Fitting a nanobody to the lysine-rich face of a PepSY protein

A surface crowded with lysine and arginine is an awkward thing to grip. Its positive charges invite acidic partners, but the side chains are flexible and comfortable in water, so every salt bridge has to repay the cost of pinning them down and shedding that water. The site here, a patch of strands and loops on a PepSY domain-containing protein from Pseudomonadota, posed this problem.

Target sequence: MKAVLTLIALTTSLSALAAPDCTSEPKSKWMPEAKLQEKLKAEGYQIKKFKVEDSCYEIYGRDKAGKKVEIYFNPVNGDVVKSKSES

Starting nanobody: EVQLVESGGGLVKPGGSLRLSCAASGFTFSNSWMAWFRQAPGKEREFVSAIGPDGMTNYVDSVKGRFTISRDNAKNSLYLQMNSLRAEDTAVYYCAAQPDEDDDPDSDDYWGQGTLVTVSS

Predicted starting complex, target first:
Amino acid sequence: MKAVLTLIALTTSLSALAAPDCTSEPKSKWMPEAKLQEKLKAEGYQIKKFKVEDSCYEIYGRDKAGKKVEIYFNPVNGDVVKSKSES
Amino acid sequence: EVQLVESGGGLVKPGGSLRLSCAASGFTFSNSWMAWFRQAPGKEREFVSAIGPDGMTNYVDSVKGRFTISRDNAKNSLYLQMNSLRAEDTAVYYCAAQPDEDDDPDSDDYWGQGTLVTVSS
Repeated sequence: MKAVLTLIALTTSLSALAAPDCTSEPKSKWMPEAKLQEKLKAEGYQIKKFKVEDSCYEIYGRDKAGKKVEIYFNPVNGDVVKSKSES
Repeated sequence: EVQLVESGGGLVKPGGSLRLSCAASGFTFSNSWMAWFRQAPGKEREFVSAIGPDGMTNYVDSVKGRFTISRDNAKNSLYLQMNSLRAEDTAVYYCAAQPDEDDDPDSDDYWGQGTLVTVSS
């Protein structure tokens, strides 16, 4: 009983990345969210959530192999700044 | 308790069709990211298709245009329509769920027990 509850609590542990500094450019210079989303879909990503986080665009989703990912993007050019993938 | 129960697998000839179903319970289905994976004997489990709570879909390239994922939130059910089946589609098909709260890439998905699809002459 306690071991099962411990495993359930472990599944709620925070392993998400801290937001990096992605850009110093003002939001007026950022690409539209839809442009980045279409680029990612064309690359085979599946977007579960799309967020603006500090100076970044951030997604939670899956790559083309179905692995869960959390990725921070430079919102000006769409380059990956920081990422985490399920092992 | 989360439960995912797949059904609809079977033996079918190449070029045939099957419709898989997954009955879900124990979580808020309408907010969940749902997917199909498959595993052929001796191979790693591979992604097939996914559908988000907003209805956004994706497919692995090898099934694009042949398979259609769908969901019915009123019935807590996930579906996979498989057309133009090929021998390479032979596998155990698994329903997978990621509830809205499970954003952590290291958290486990919930999995069903699988349903066997065999495509053979």

Residues are numbered sequentially along each chain, without an antibody numbering scheme. All structures and binding effects here were computed, and none was tested by experiment.

In the starting model, the nanobody's aspartate-rich CDR3 loop faced the target's K48, K49, R62, K68 and K84, while binder W33, F47 and N58 gathered around target Q46. In each round, a script mutated the baseline, meaning the best design so far.

Round 1 was D108S, in CDR3, and the predicted call was worse. The aspartate had only grazed target K68, and the mutant could not be placed reliably on the target. Losing negative charge may have mattered, but so faint a contact explained little.

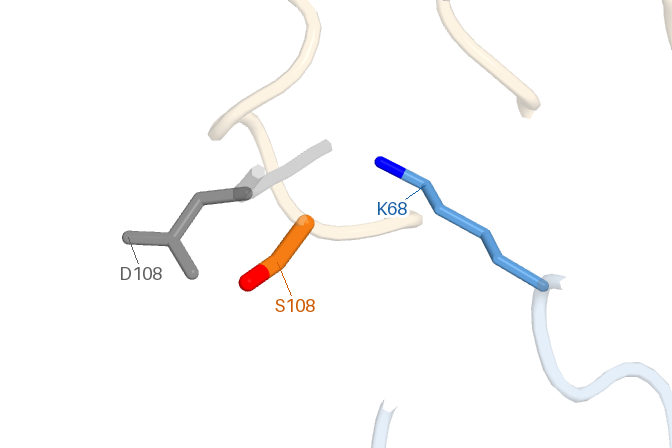
D108S beside target K68, with the old side chain in gray, the new one in orange and target residues in blue. Dashes in these pictures mark polar contacts in a single prediction; the description keeps to bonds found in a majority of the models.

According to the prediction, P105A in round 2 made the binder worse at holding the target. This CDR3 proline had rested against target K68, V69, E70, K84, S85 and E86. No dependable pose emerged for alanine, which was perhaps too small to cover that patch.

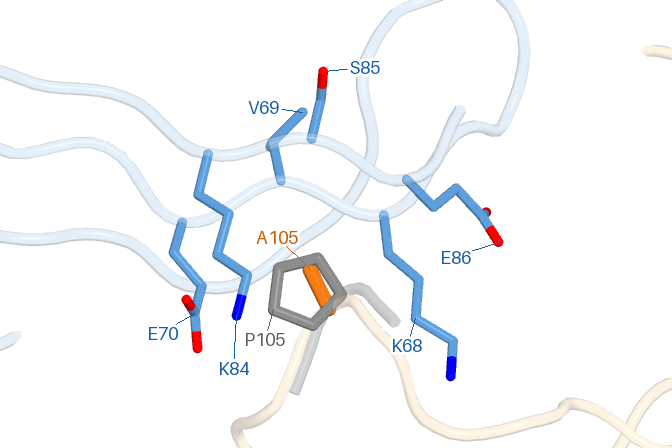
P105A with target K68, V69, E70, K84, S85 and E86.

In round 3, D104E was predicted to leave complex formation about unaffected. The CDR3 aspartate had formed a salt bridge with target K84 and a hydrogen bond to the backbone of target S15. The longer glutamate instead lay against target S15 and A16, bonded to the A16 backbone and approached the like charge of E70. Elsewhere, backbone hydrogen bonds to target Q46 and K48 appeared while some packing on both was lost. The changes seemed to cancel, and the mutation was not kept.

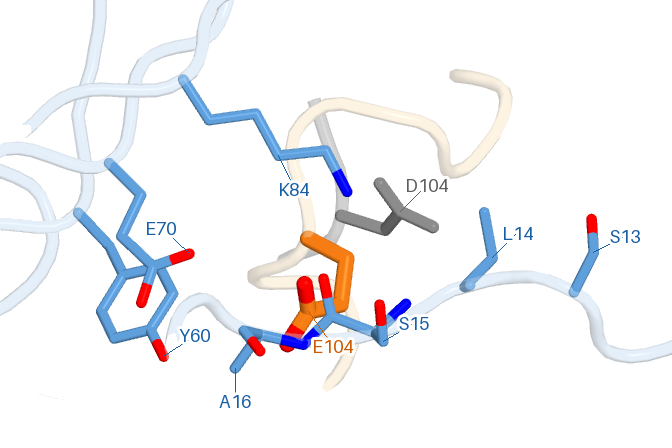
D104E with target S15, A16, E70 and K84.

In round 4, the predicted effect of P105R was weaker binding. The model could not settle on a pose, but a long, positive side chain plausibly fitted poorly where proline had touched target K68 and K84.

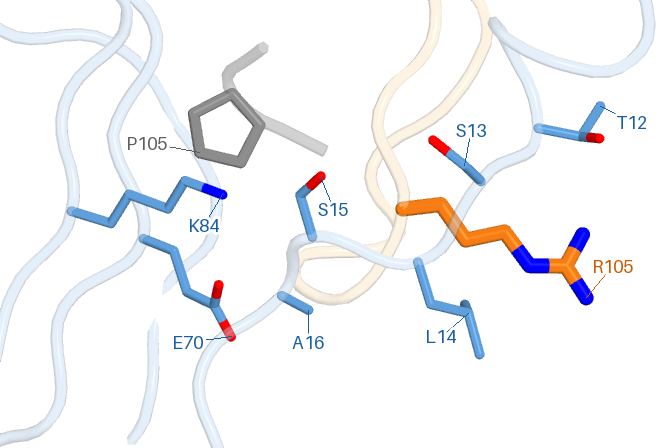
P105R laid onto the baseline pose, with target T12 through A16, E70 and K84.

Round 5 brought D100E+D103E in CDR3, and the computed call was no real difference. Both aspartates had paired with target K49, and binder D103 had also reached target K48 and Y60. Keeping the charges may have been enough, though the new geometry was uncertain. The baseline stayed as it was.

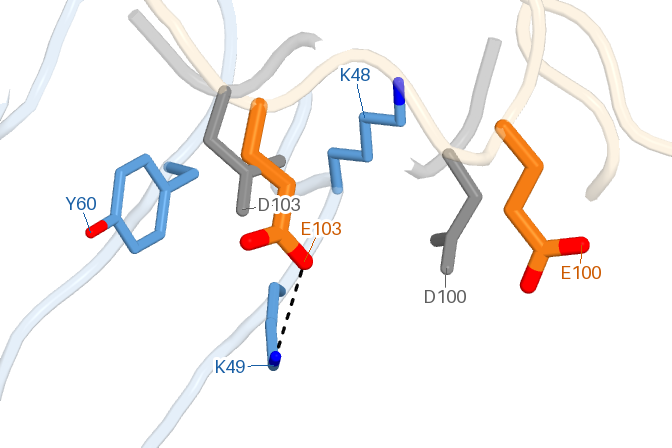
D100E+D103E with target K48, K49 and Y60.

In round 6, the prediction was that D104I left the binder with a poorer hold. Isoleucine could not reproduce the salt bridge to target K84, but glutamate had given that up without penalty. With no trustworthy structure to inspect, a fair guess was that this position preferred an acidic or polar side chain.

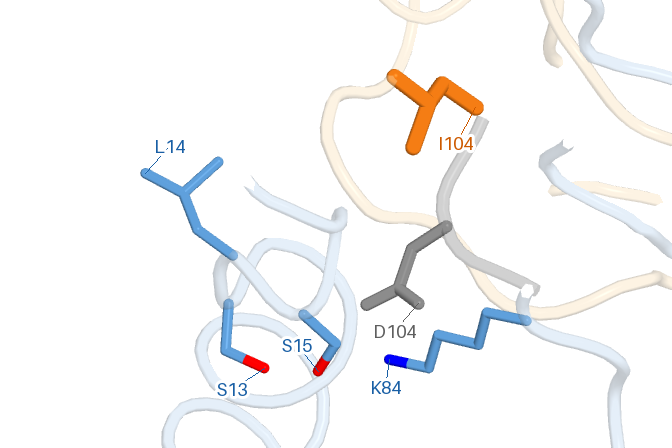
D104I laid onto the baseline pose, with target S13, L14, S15 and K84.

P105I, in round 7, was predicted to favor complex formation by a large margin. Isoleucine kept proline's contacts with target K68, V69 and K84 through E86, left E70 and reached Y60. Its branched hydrocarbon probably suited the tyrosine ring and the greasy stems of the lysines, offering more bulk than alanine without arginine's charge. Farther off, binder W33 and M56 gained hydrogen bonds to target Q46, while binder W33, F47 and N58 lost some packing. This design became the baseline.

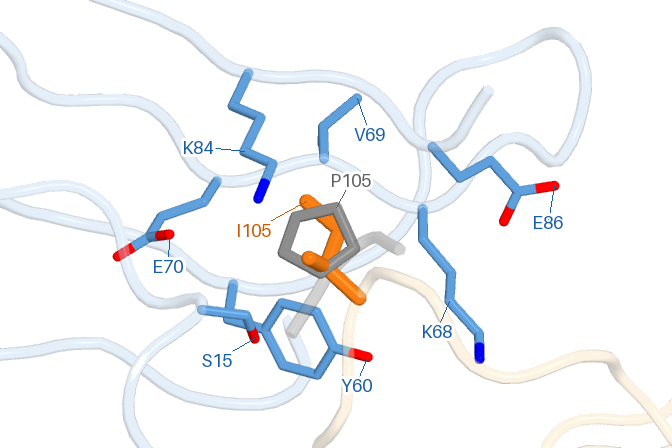
P105I with target Y60, K68, V69, E70, K84 and E86.

In round 8, the expected effect of D103T was that binding got weaker. Threonine leaned on target K49 and Y60 and made a backbone hydrogen bond with the latter. That apparently failed to replace aspartate's salt bridges to target K48 and K49.

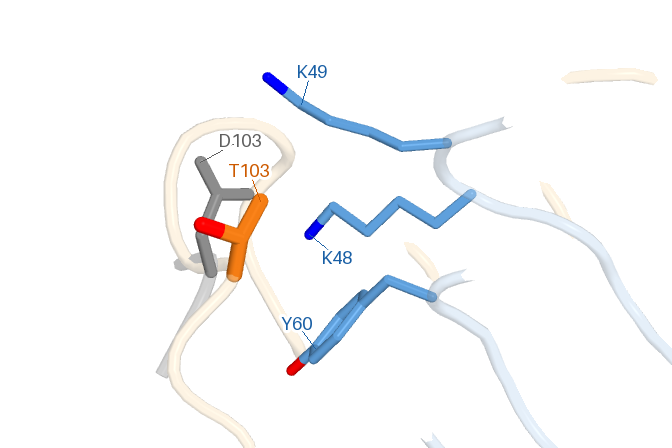
D103T with target K48, K49 and Y60.

For D102T in round 9, the predicted call was far worse. In the baseline, this CDR3 aspartate made a backbone hydrogen bond with target K48 and a salt bridge with target K68. The mutant gave no reliable pose, but the neutral side chain may have undone a link between those lysines.

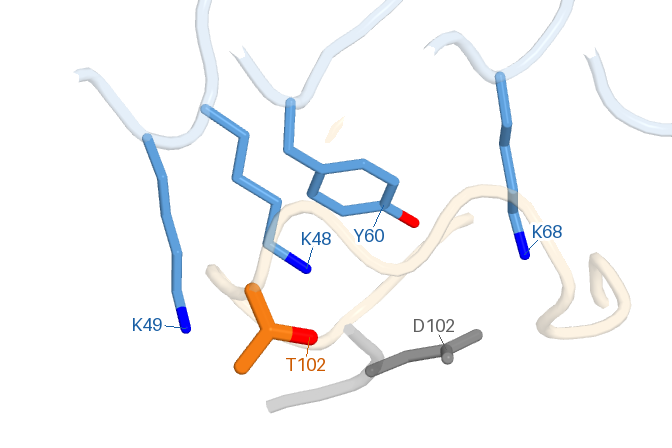
D102T laid onto the baseline pose, with target K48, K49, Y60 and K68.

According to the prediction, Q98E in round 10 made the binder worse at holding the target. The glutamine, near the start of CDR3, had hydrogen-bonded to target R62. Glutamate formed salt bridges with target K48 and R62, but binder D100 and D104 lost backbone hydrogen bonds and I105 lost touch with target V69. The new ion pairs seemed to come at the expense of the loop's fit.

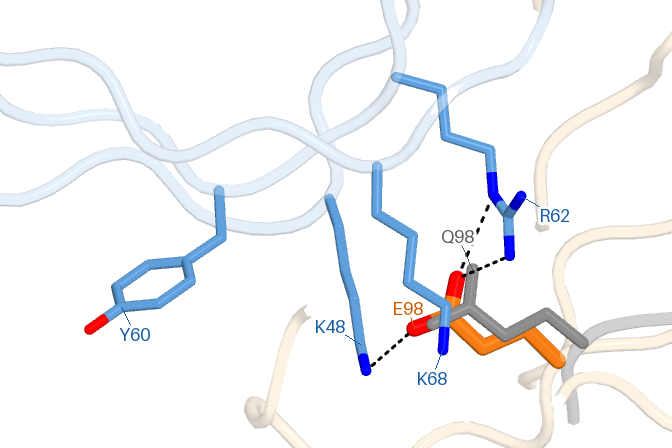
Q98E with target K48, Y60, R62 and K68.

In round 11, N58S+D104L was computed to disfavor complex formation strongly. Binder N58, in CDR2, had sat against target G44 and hydrogen-bonded to its backbone, while binder D104 had made a backbone hydrogen bond with target K68. The mutant's placement was unresolved, and neither mutation could be blamed separately.

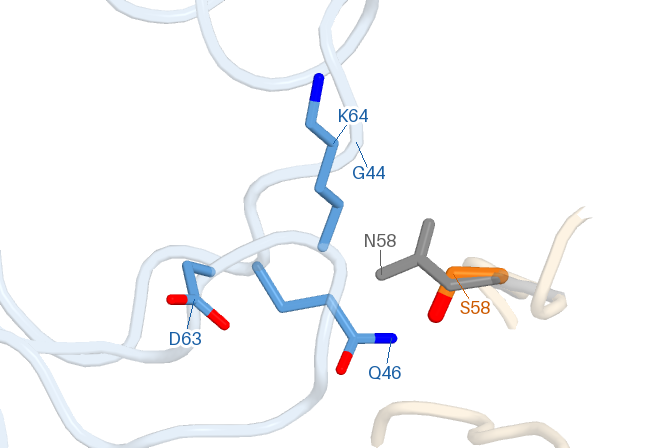
N58S laid onto the baseline pose, with target G44, Q46, D63 and K64.

Round 12 brought D102S+S107T, and the predicted effect was much weaker binding. Both original CDR3 residues had held target K68, the aspartate by a salt bridge and the serine by hydrogen bonds. No clear pose emerged. The result echoed D102T, although the share due to S107T remained unknown.

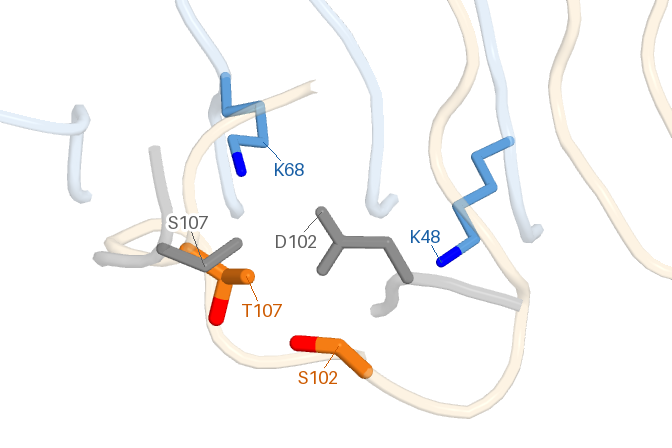
D102S+S107T with target K48 and K68.

Round 13 tried P99W, and the computed call was far worse. The proline had scarcely brushed target K48, so direct contacts did not explain the drop. It may have shaped CDR3 in a way bulky tryptophan could not, but the mutant model was too uncertain to tell.

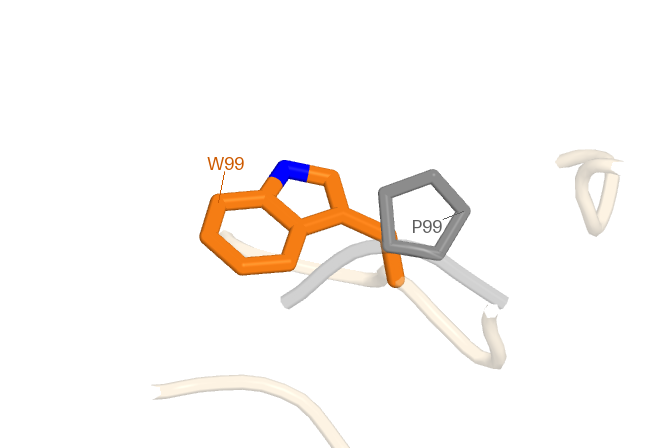
P99W, with no target residue close enough to be drawn.

In round 14, Q98D was predicted to loosen the binder's hold. Aspartate replaced glutamine's hydrogen bond and packing at target R62 with a salt bridge. Binder D103 gained contact with target Y60, while binder I105 again lost target V69. A shorter acid seemed no remedy at this position.

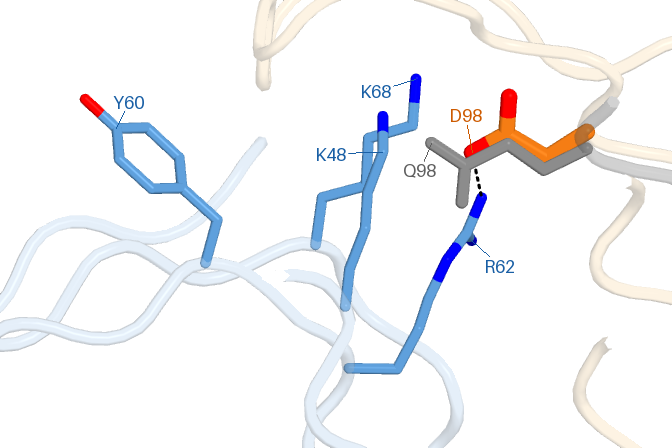
Q98D with target K48, Y60, R62 and K68.

M56N+T57I, made in CDR2 in round 15, was predicted to favor complex formation. Asparagine gave up methionine's packing against target K41 and Q46 but kept the backbone hydrogen bond with Q46. Binder position 57 only skimmed that glutamine before and after, while binder N58 gained contact with it. The loop may have settled more comfortably, though the contacts offered little explanation and neither mutation was tested alone. Both joined the baseline.

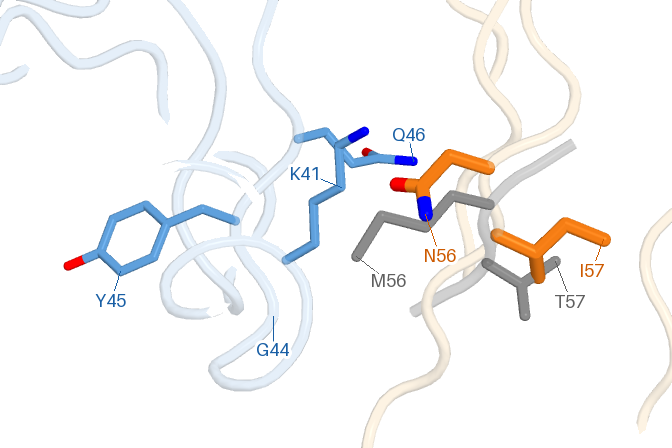
M56N+T57I with target K41, G44, Y45 and Q46.

Round 16 repeated Q98E on this baseline, and the computed effect was much weaker binding. Glutamate exchanged the hydrogen bond to target R62 for salt bridges with target K48, R62 and K68. Those residues already had acidic partners in CDR3, so another carboxylate may have competed with them, or cost more to strip of water than it returned.

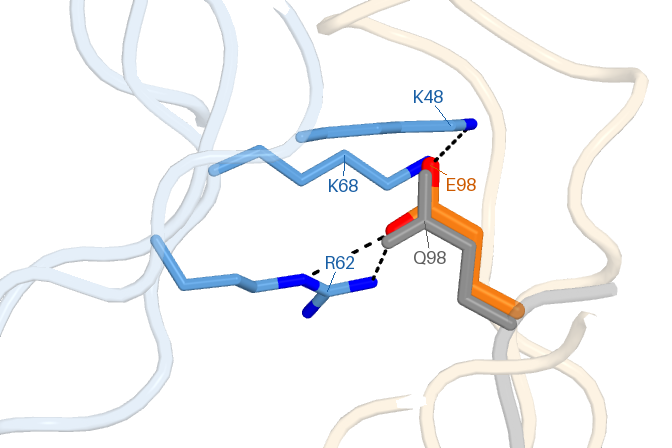
Q98E with target K48, R62 and K68.

For G52D in round 17, the predicted call was better. Glycine and aspartate alike made only glancing contact with target Q46 from this CDR2 position. Binder Q98 regained packing against target R62, and binder N58 lost its contact with target Q46. A stiffer loop or extra negative charge might have helped, but the contacts did not show why. The mutation was carried forward.

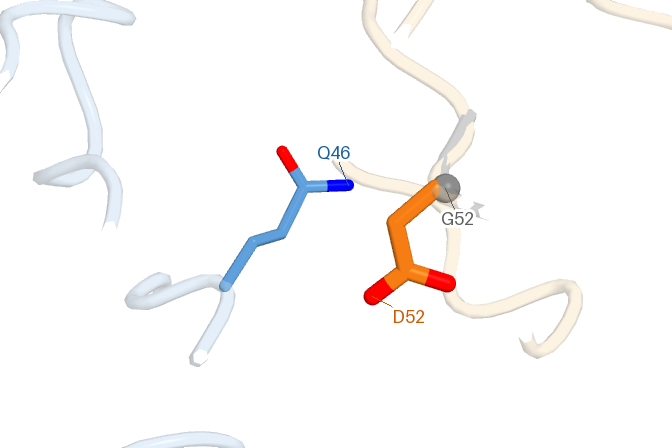
G52D with target Q46.

According to the prediction, Q98Y in round 18 made the binder far worse at holding the target. In this baseline, glutamine hydrogen-bonded to both target Y60 and R62. The tyrosine variant had no convincing pose, and its ring was perhaps too large for that space.

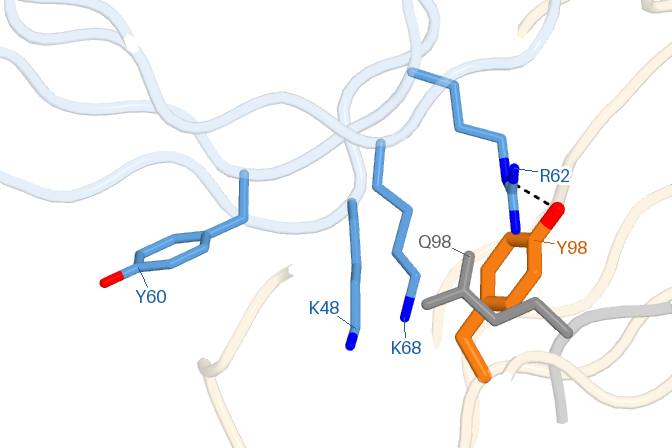
Q98Y with target K48, Y60, R62 and K68.

The best design overall was therefore the one from round 17, carrying G52D+M56N+T57I+P105I. It was predicted to bind far better than the starting nanobody, and its interface was modeled with confidence.

Final nanobody: EVQLVESGGGLVKPGGSLRLSCAASGFTFSNSWMAWFRQAPGKEREFVSAIDPDGNINYVDSVKGRFTISRDNAKNSLYLQMNSLRAEDTAVYYCAAQPDEDDDIDSDDYWGQGTLVTVSS

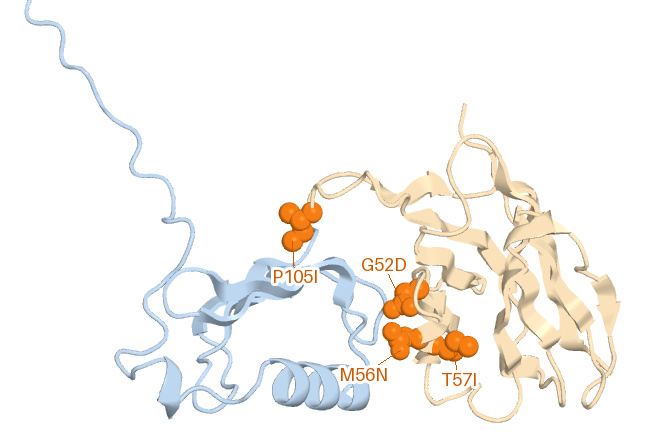
The whole final complex, with the target in pale blue, the binder in pale orange and side chains that differ from the start as orange spheres.

For this target, the predictions favored an acidic CDR3 with a hydrophobic anchor. Binder D102 paired with target K68, D103 with target K48 and K49, D106 with target K84, and D109 with target R62 and K68, although D106 and D109 were never varied. Isoleucine at binder position 105, against target Y60, V69 and the neighboring lysines, gave the largest predicted gain. Neutral polar groups completed the interface, with binder Q98 bonding to target Y60 and R62, S107 to target K68, and W33 and CDR2 to the target loop bearing G44 and Q46. In CDR2, the models preferred D52 and the pairing of N56 with I57.

The predictions argued against alanine or arginine at binder position 105, a greasy residue at 104, tryptophan in place of P99, and removing the acids at 102, 103 or 108. They also favored glutamine at 98 over tyrosine and both acids: even on so positive a surface, an added salt bridge did not guarantee better predicted binding.